# Side-chain substitutions in a minibinder against SenC

## The target and its site

The target was the electron transporter SenC from the Pseudomonas putida group, and the sequence used may represent one domain of the protein.

Target sequence: MLKDQNGRELRFYSDVLKDKVVMLNVIFTHCNDACPLITRKLREVRDAMGPELAGQVTFVSLSSDPLNDTPEALKAFAQKQGVDEPNWLFLTGDKANVDLVLGRLGQFLPSPEQHSTQLIAGDVAGKRWSKIRPDAPPVAIAQRMQLLAQPLAGR

The binder was a miniprotein of 88 residues.

Starting binder sequence: IKLESIELTKESEDDFNIPYKFNITLKIKDKTVKLKDFEVMYDKENGSYWMDDENFAYTTGDLLSPEEQLQAFDFLFDVFEKEIEKLQ

Predicted structure:
């Protein structure tokens, strides 16, 4: 069980991921360099998608430091970055639950400052996931999301 | 796009995942793409396939156009699903 930036309790798979096309990254709110840059990159990717595709994608930012990242801290971070939107979830929760999710994503690290900058894109129902370099052009990332958001056309 | 060859080079397993590694040769029009020890992680619980697009994009960036990379990305999922299904 996790919590979003509005204090809602959510099950990671059944409430966040199930039947969704997702763009996910890992953050913590006192990260001064990488997290703001990656969040801004994701905004650029969203803009490159256009409104129709962006409306089909659920954005998820998962805290690697849940002891310090309260729902309120995540809300403030999202507002500062201009990404506090209904389709962009910032998730925290009990440390054990967060660490389990991070481990399943291959994103668990010994300390928060060692977090990965990889972007994780997935078509959850189609069972296809991709670990994407964040320094790729926003259009190239958006095209990956467009492909993942299509039904398995040509399959 | 044509699959010229695919060879499993490593298989390991942890609690949730099987990271497979393959040597892969693709033909894309007149271009030949070789990927060495390319990782595809299989998530055992969900039956999902995790492609290392970061490695793919880095390896092919000087050879393939963005459109060719996108087509290969799509094609490779099909290839890996079939190969890993054989290994199950």

The site centered on a target strand running from Lys127 to Ile132. On one side lay a helix bearing Arg104 and Leu105, and on the other a helix bearing Gln143, Arg144 and Leu147. Lysines and arginines made this a basic surface, interspersed with hydrophobic residues such as Ile120 and Trp129.

In the starting design, the binder's fourth strand paired with the target strand through backbone hydrogen bonds. The binder's second helix laid Leu70, Phe73 and Phe77 against the target, while its Asp74, Asp78 and Glu81 formed salt bridges with target Arg128.

Every structure and outcome here came from a prediction, and none was measured in a laboratory. In each round, a script made substitutions in the best design so far, called the template, and the variant was compared with it.

## Round 1: E54T

The calculation was indifferent to E54T. Glu54, in the binder's first helix, had hydrogen-bonded to target Gln118 and the backbone of Lys131, and had rested against Arg133. The shorter threonine lost those bonds, but stayed against Arg133 and bonded to its backbone. The exchange apparently balanced out, and the starting design remained the template.

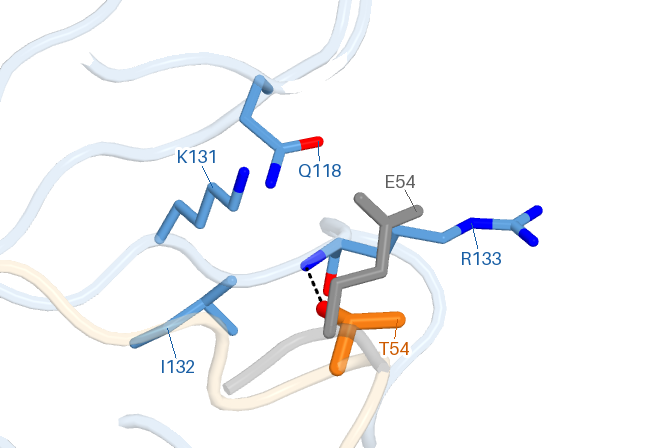
E54T near target Gln118, Lys131 and Arg133, with the old side chain in gray, the new one in orange and target residues in blue. In every panel, a dashed line is a polar contact in that particular model; some don't hold up in repeat predictions, and the text doesn't count them.

## Round 2: F16Y + F73S + F77L

F16Y + F73S + F77L was strongly disfavored by the calculation. The binder's loop residue Phe16 had leaned on target Arg104. In the second helix, Phe73 had covered target Ser130, Arg144 and Leu147, and Phe77 had lain against Arg128.

The variant could not be placed reliably on the target, so its contacts were unknown. Removing two aromatic rings from one helix face was a plausible cause, but none of the substitutions could be blamed individually.

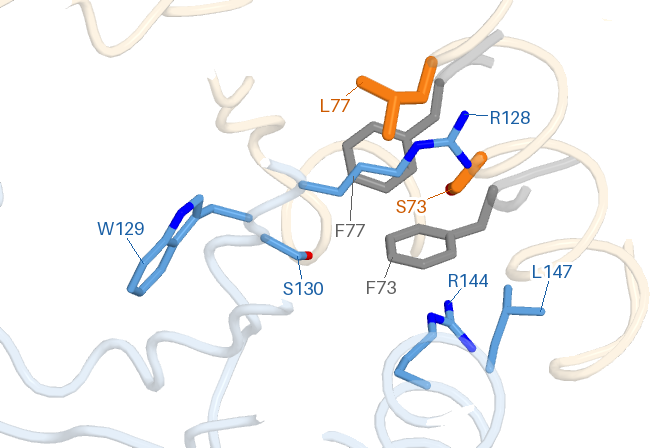
F73S and F77L, overlaid on the template's pose, near target Arg128, Ser130, Arg144 and Leu147.

## Round 3: L70K

The calculation strongly disfavored L70K. Leu70, early in the binder's second helix, had nestled against target Gln143, Arg144 and Leu147, and with lysine there no dependable pose emerged. In this template, trading a hydrophobic side chain for a positive charge near Arg144 may have been costly.

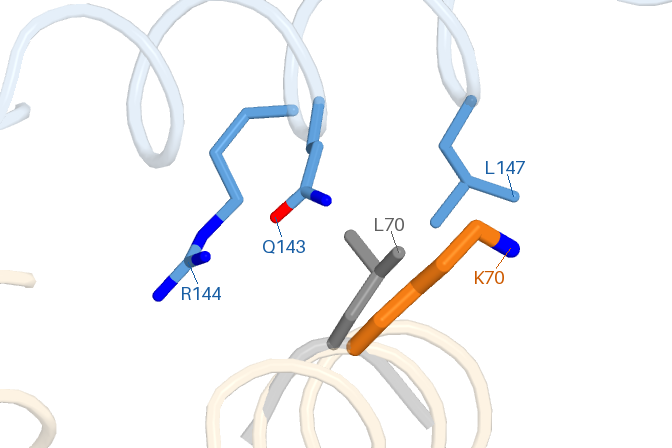
L70K, superimposed on the template's pose, beside target Gln143, Arg144 and Leu147.

## Round 4: D53E + F75E + F77Y

D53E + F75E + F77Y was also heavily disfavored, and its position on the target was uncertain. In the template, binder Asp53 had made a backbone hydrogen bond with target Lys131 and a salt bridge with Arg144, while Phe77 had touched Arg128.

Binder Phe75 had no persistent contact with the target. Such a residue can still support the binder's own fold, which a charged replacement might disturb, but this round could not separate that possibility from the others.

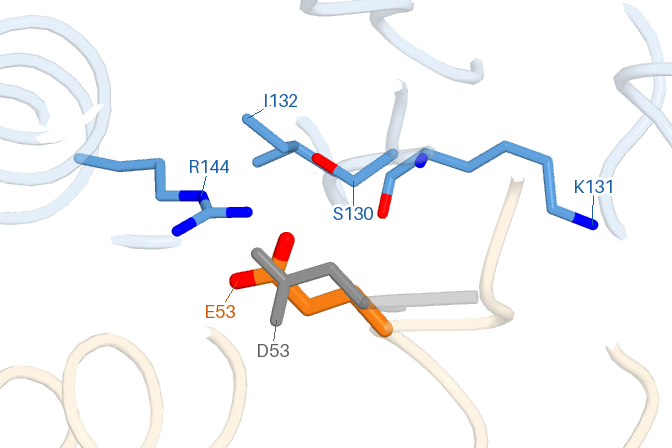
D53E near target Ser130, Lys131, Ile132 and Arg144.

## Round 5: D53E

On its own, D53E was neither favored nor disfavored. Glutamate is one methylene longer than aspartate, and it preserved both the backbone bond to target Lys131 and the salt bridge to Arg144. The previous result therefore probably arose from the other substitutions or from their combination. The template stayed as it was.

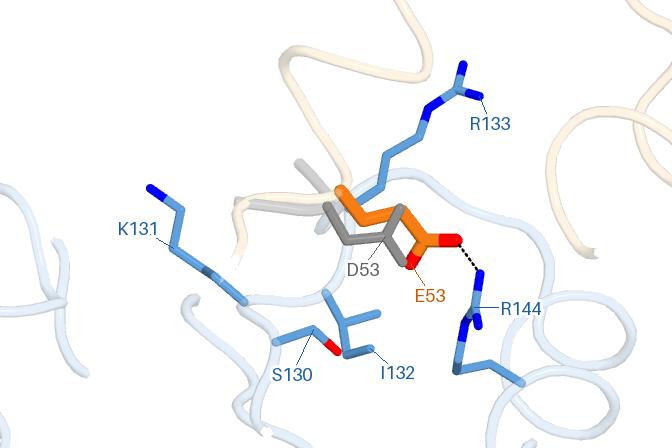
D53E with target Lys131, Arg133 and Arg144.

## Round 6: Y49I + W50F + D53A

Y49I + W50F + D53A came out level with the template and was not kept. Binder Ile49 retained the backbone bonds that tyrosine had made with target Lys127 and Trp129, as main-chain pairing can accommodate different side chains. Phe50 reached the same target residues as tryptophan: Leu105, Ile120, Trp129 and Lys131.

Ala53 gave up the salt bridge to target Arg144 but still touched it. Elsewhere, binder Phe16 and Asn17 gained contacts around target Gly103, and Leu70 lost Gln143. The neutral result could have concealed offsetting effects.

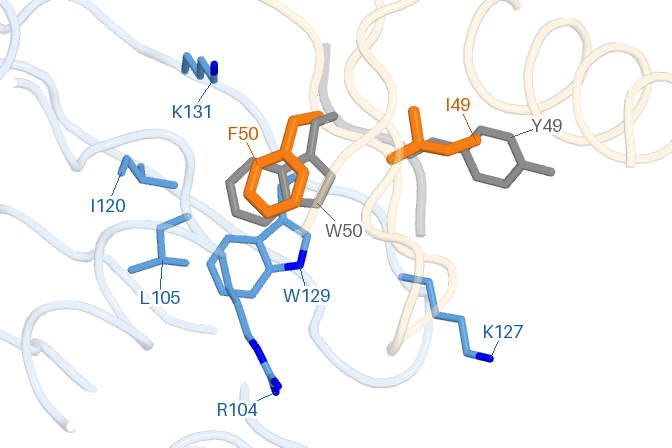
Y49I and W50F near target Leu105, Ile120, Lys127, Trp129 and Lys131.

## Round 7: D43N + M51L + F73Y

The calculation favored D43N + M51L + F73Y, and this variant became the template. Asp43, in the binder's third strand, had lacked a steady partner, whereas asparagine hydrogen-bonded to the backbone of target Arg104. Unlike a carboxylate, an amide can donate such a bond. Leu51 kept methionine's backbone pairing with target Trp129 and Lys131.

Tyr73 stayed against target Ser130 and Arg144 and added a hydrogen bond to Ser130, although it no longer touched Leu147. Binder Glu39 also gained a salt bridge to target Lys131, Phe16 and Asn17 engaged Gly103, and Leu70 left Leu147. The new polar contacts may have helped, but the credit belonged to the whole set.

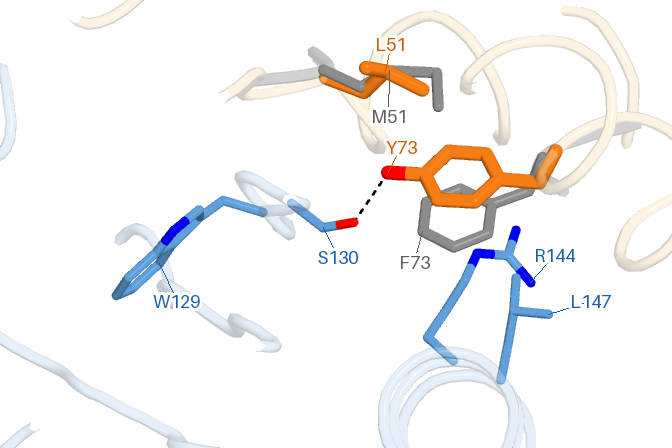
M51L and F73Y near target Trp129, Ser130, Arg144 and Leu147.

## Round 8: F77I

F77I was strongly disfavored. In the new template, binder Phe77 had lain against target Arg128 and Trp129, but the isoleucine variant had no trustworthy pose. Hydrophobicity alone seemed insufficient here. A flat ring can lie along an arginine side chain in a way that branched isoleucine cannot.

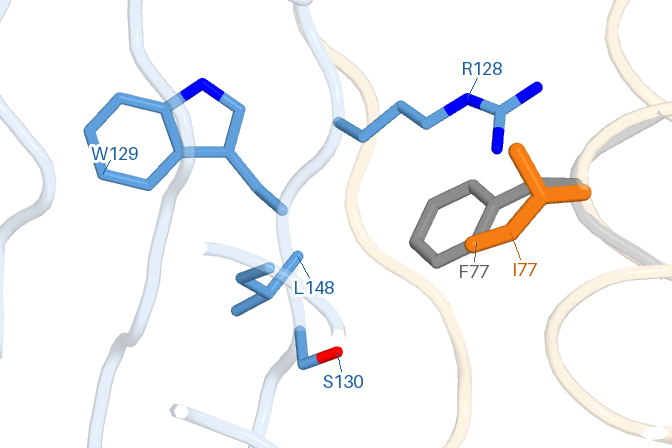
F77I, laid onto the template's pose, near target Arg128, Trp129 and Ser130.

## Round 9: Y49W + W50N + E54Y

The calculation came down heavily against Y49W + W50N + E54Y and found no convincing placement for it. Binder Tyr49 had paired with the target strand, Trp50 had covered target Leu105, Ile120, Trp129 and Lys131, and Glu54 had formed a salt bridge with Arg133 in this template.

A small polar asparagine would be a poor match for the largely hydrophobic surface under position 50. That was a reasonable suspect, although the added bulk at 49 and the lost charge at 54 could also have mattered.

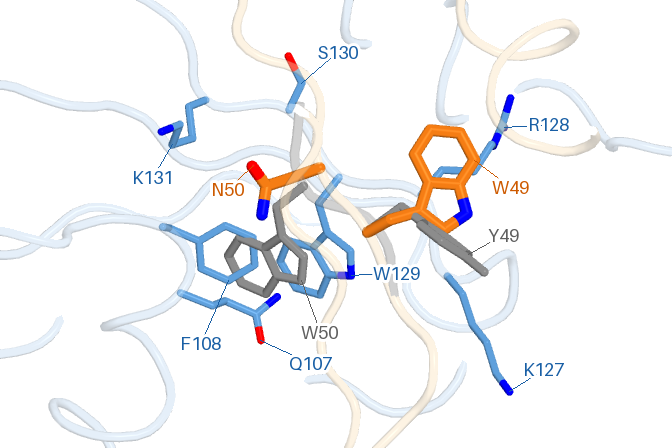
Y49W and W50N near target Lys127, Arg128, Trp129 and Lys131.

## Round 10: W50F

W50F alone was favored by the calculation and was carried forward. The smaller ring kept target Ile120, Trp129 and Lys131 but no longer reached Leu105, and binder Asp53 lost its packing against target Arg144.

These losses did not explain the improvement, though phenylalanine may simply have fitted more comfortably. The substitution had been part of the neutral set in round 6, with other companions and another template.

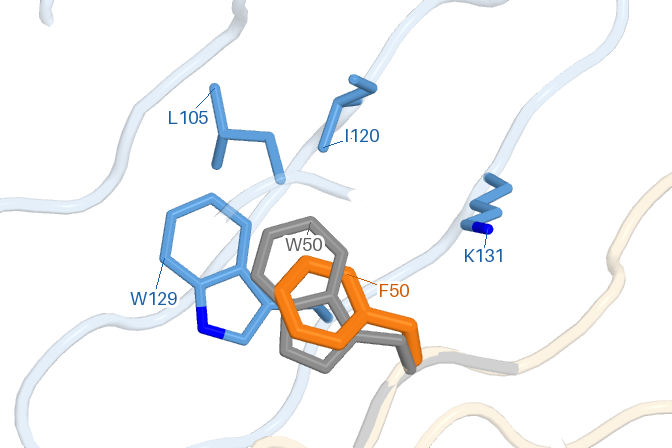
W50F among target Leu105, Ile120, Trp129 and Lys131.

## Round 11: L3H + L70K + K86R

L3H + L70K + K86R was favored and supplied the next template. Binder positions 3 and 86, in the first strand and second helix, had no lasting target contact before or after. Leu70 had by now touched only target Gln143, and lysine lay against Leu147 instead, presumably through its hydrocarbon stem. Binder Phe56 gained contact with target Arg144, while Asp74 lost Leu147.

L70K had been strongly disfavored in round 3, so lysine was evidently not unsuitable in every setting. Leucine had since moved away from Arg144, which may have made a positive charge easier to accept. The two accompanying substitutions could also have contributed.

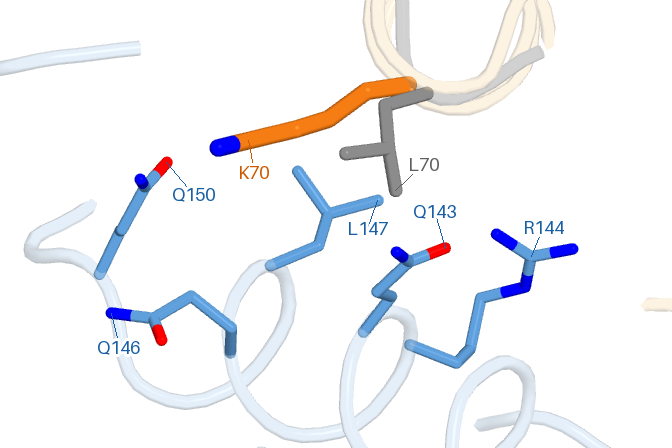
L70K beside target Gln143, Arg144, Leu147 and Gln150.

## Round 12: Y73L

The calculation strongly disfavored Y73L. Binder Tyr73 had hydrogen-bonded to target Ser130 and spanned Arg144 and Leu147, whereas leucine retained only Arg144. Since phenylalanine had served here in the starting design, the loss probably reflected the missing ring as well as the missing hydroxyl.

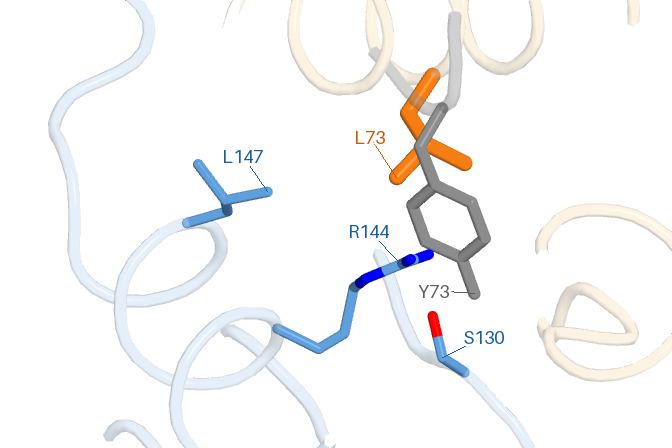
Y73L near target Ser130, Arg144 and Leu147.

## Round 13: F77Y

F77Y made no appreciable difference to the calculation, and Phe77 was retained. Tyrosine kept the ring against target Arg128, touched Trp129 and hydrogen-bonded to its backbone, while binder Phe56 lost target Arg144. An extra hydrogen bond thus did not guarantee a gain. This tolerance also cast more suspicion on F75E in round 4, although the templates differed.

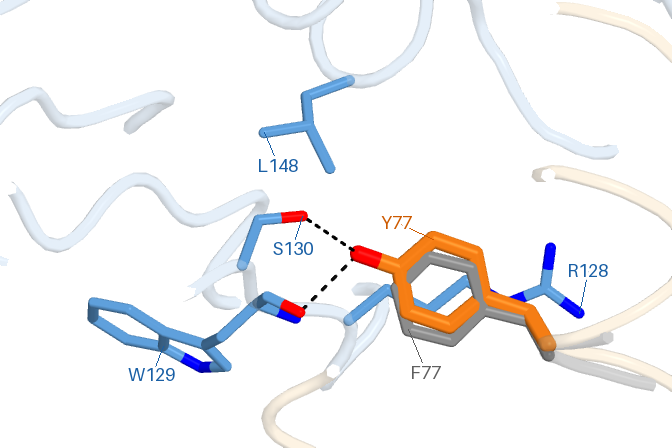
F77Y near target Arg128, Trp129 and Ser130.

## Round 14: F16L

F16L was disfavored by a wide margin. From its binder loop, Phe16 had reached target Leu100, Gly103 and Arg104. Leucine kept the last two but fell short of Leu100. The broad ring probably covered this stretch of helix better, particularly at glycine, where the absence of a side chain lets a flat group approach closely.

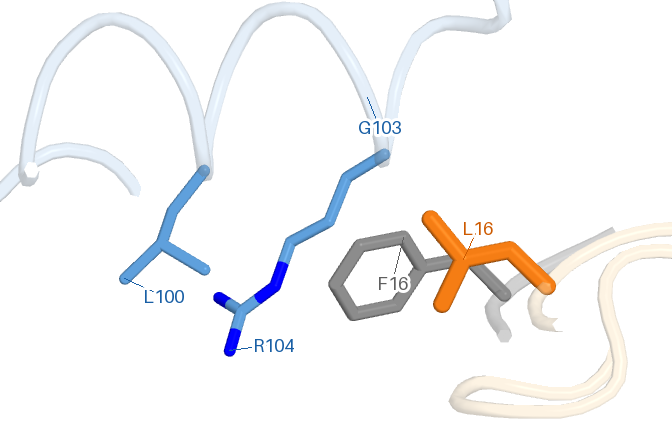
F16L against target Leu100, Gly103 and Arg104.

## Round 15: F16Y + Y49I + D53A

The calculation disfavored F16Y + Y49I + D53A. Binder Tyr16 held none of phenylalanine's contacts with the target helix, while Ile49 preserved the strand pairing. Ala53 kept the backbone bond to target Lys131, but lost Ile132 and merely touched Arg144.

Binder Glu54 switched its salt bridge from target Arg133 to Arg144, with further rearrangement around binder Phe56, Ala57 and Tyr73. The disengaged loop and the loss of Asp53's charge were both possible causes.

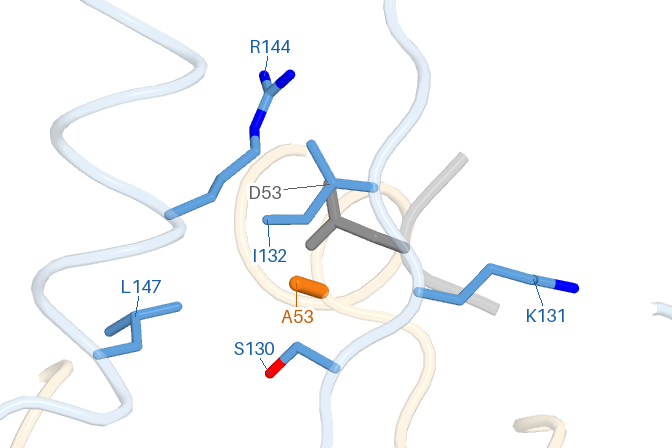
D53A near target Lys131, Ile132, Arg144 and Leu147.

## Round 16: Y49I + D53A + K70M

Y49I + D53A + K70M was strongly disfavored. Binder Ile49 again kept its backbone bonds, Ala53 again lost target Ile132 and the Arg144 salt bridge, and Met70 touched Leu147 as lysine had. Binder Met41, Phe56 and Tyr73 lost contact with target Lys131, Arg144 and Leu147, respectively.

Y49I + D53A had now appeared in two disfavored variants and one neutral variant. The lost salt bridge may have mattered more in this template, but neither substitution was tested alone.

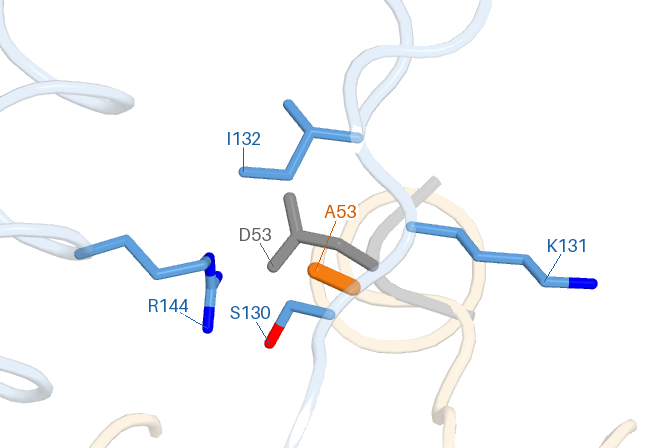
D53A with target Ser130, Lys131, Ile132 and Arg144.

## Round 17: F77Q

F77Q was sharply disfavored by the calculation. Binder Phe77 had rested on target Arg128, and the glutamine variant could not be positioned with confidence. As single substitutions, isoleucine and glutamine had both fared badly while tyrosine was tolerated, which pointed to a need for an aromatic ring.

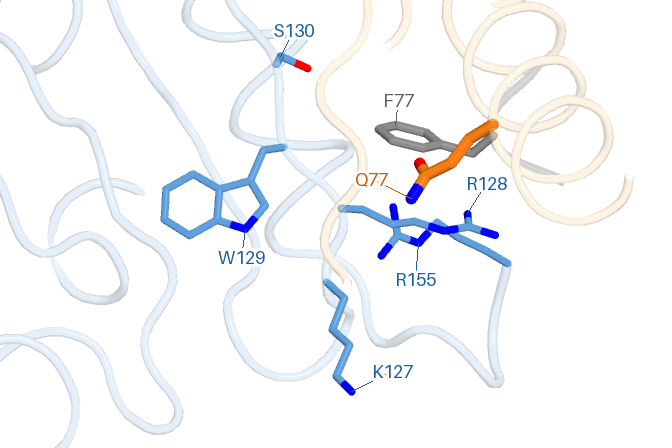
F77Q, overlaid on the template's pose, near target Arg128, Trp129 and Arg155.

## The resulting design

The best design was the template from round 11, carrying L3H + D43N + W50F + M51L + L70K + F73Y + K86R. The calculation strongly favored it over the starting design and predicted its interface with confidence.

Final binder sequence: IKHESIELTKESEDDFNIPYKFNITLKIKDKTVKLKDFEVMYNKENGSYFLDDENFAYTTGDLLSPEEQKQAYDFLFDVFEKEIERLQ

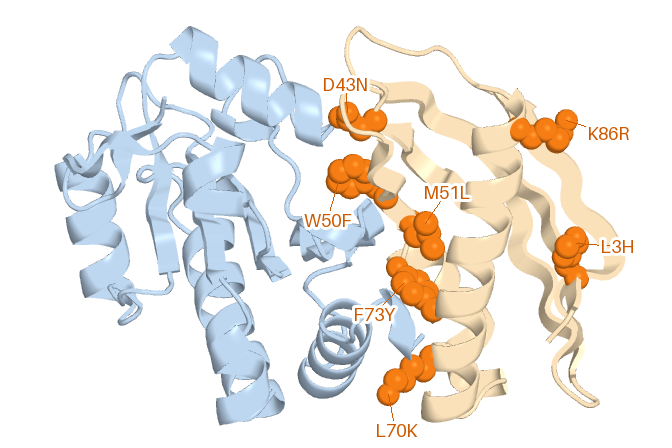
The final complex, with the target in pale blue, the binder in pale orange and side chains that differ from the start as orange spheres.

## What the predictions favored at this site

The modeled interface rested on a binder strand, around positions 49 to 53, paired with the backbone of target Lys127, Trp129 and Lys131. Aromatic side chains surrounded this pairing. The predictions favored phenylalanine at binder position 16 against target Leu100, Gly103 and Arg104, and phenylalanine over tryptophan at 50 against Ile120 and Trp129. They preferred tyrosine to leucine at 73, beside target Ser130, and accepted phenylalanine or tyrosine at 77, against Arg128.

Acidic binder residues complemented the target's arginines: Glu45 met Arg104, Asp53 met Arg144, Glu54 met Arg133, and Asp74, Asp78 and Glu81 gathered around Arg128. Most were never varied, though glutamate was tolerated at 53 and threonine at 54. Binder Asn43 and Lys70 were favored only within sets, and lysine's outcome depended on its context.

The clearest thing to avoid was replacing the rings at binder positions 16, 73 and 77 with nonaromatic side chains. Tyrosine at 16, asparagine at 50, alanine at 53 and glutamate at 75 also warranted caution, on the weaker evidence of combined substitutions.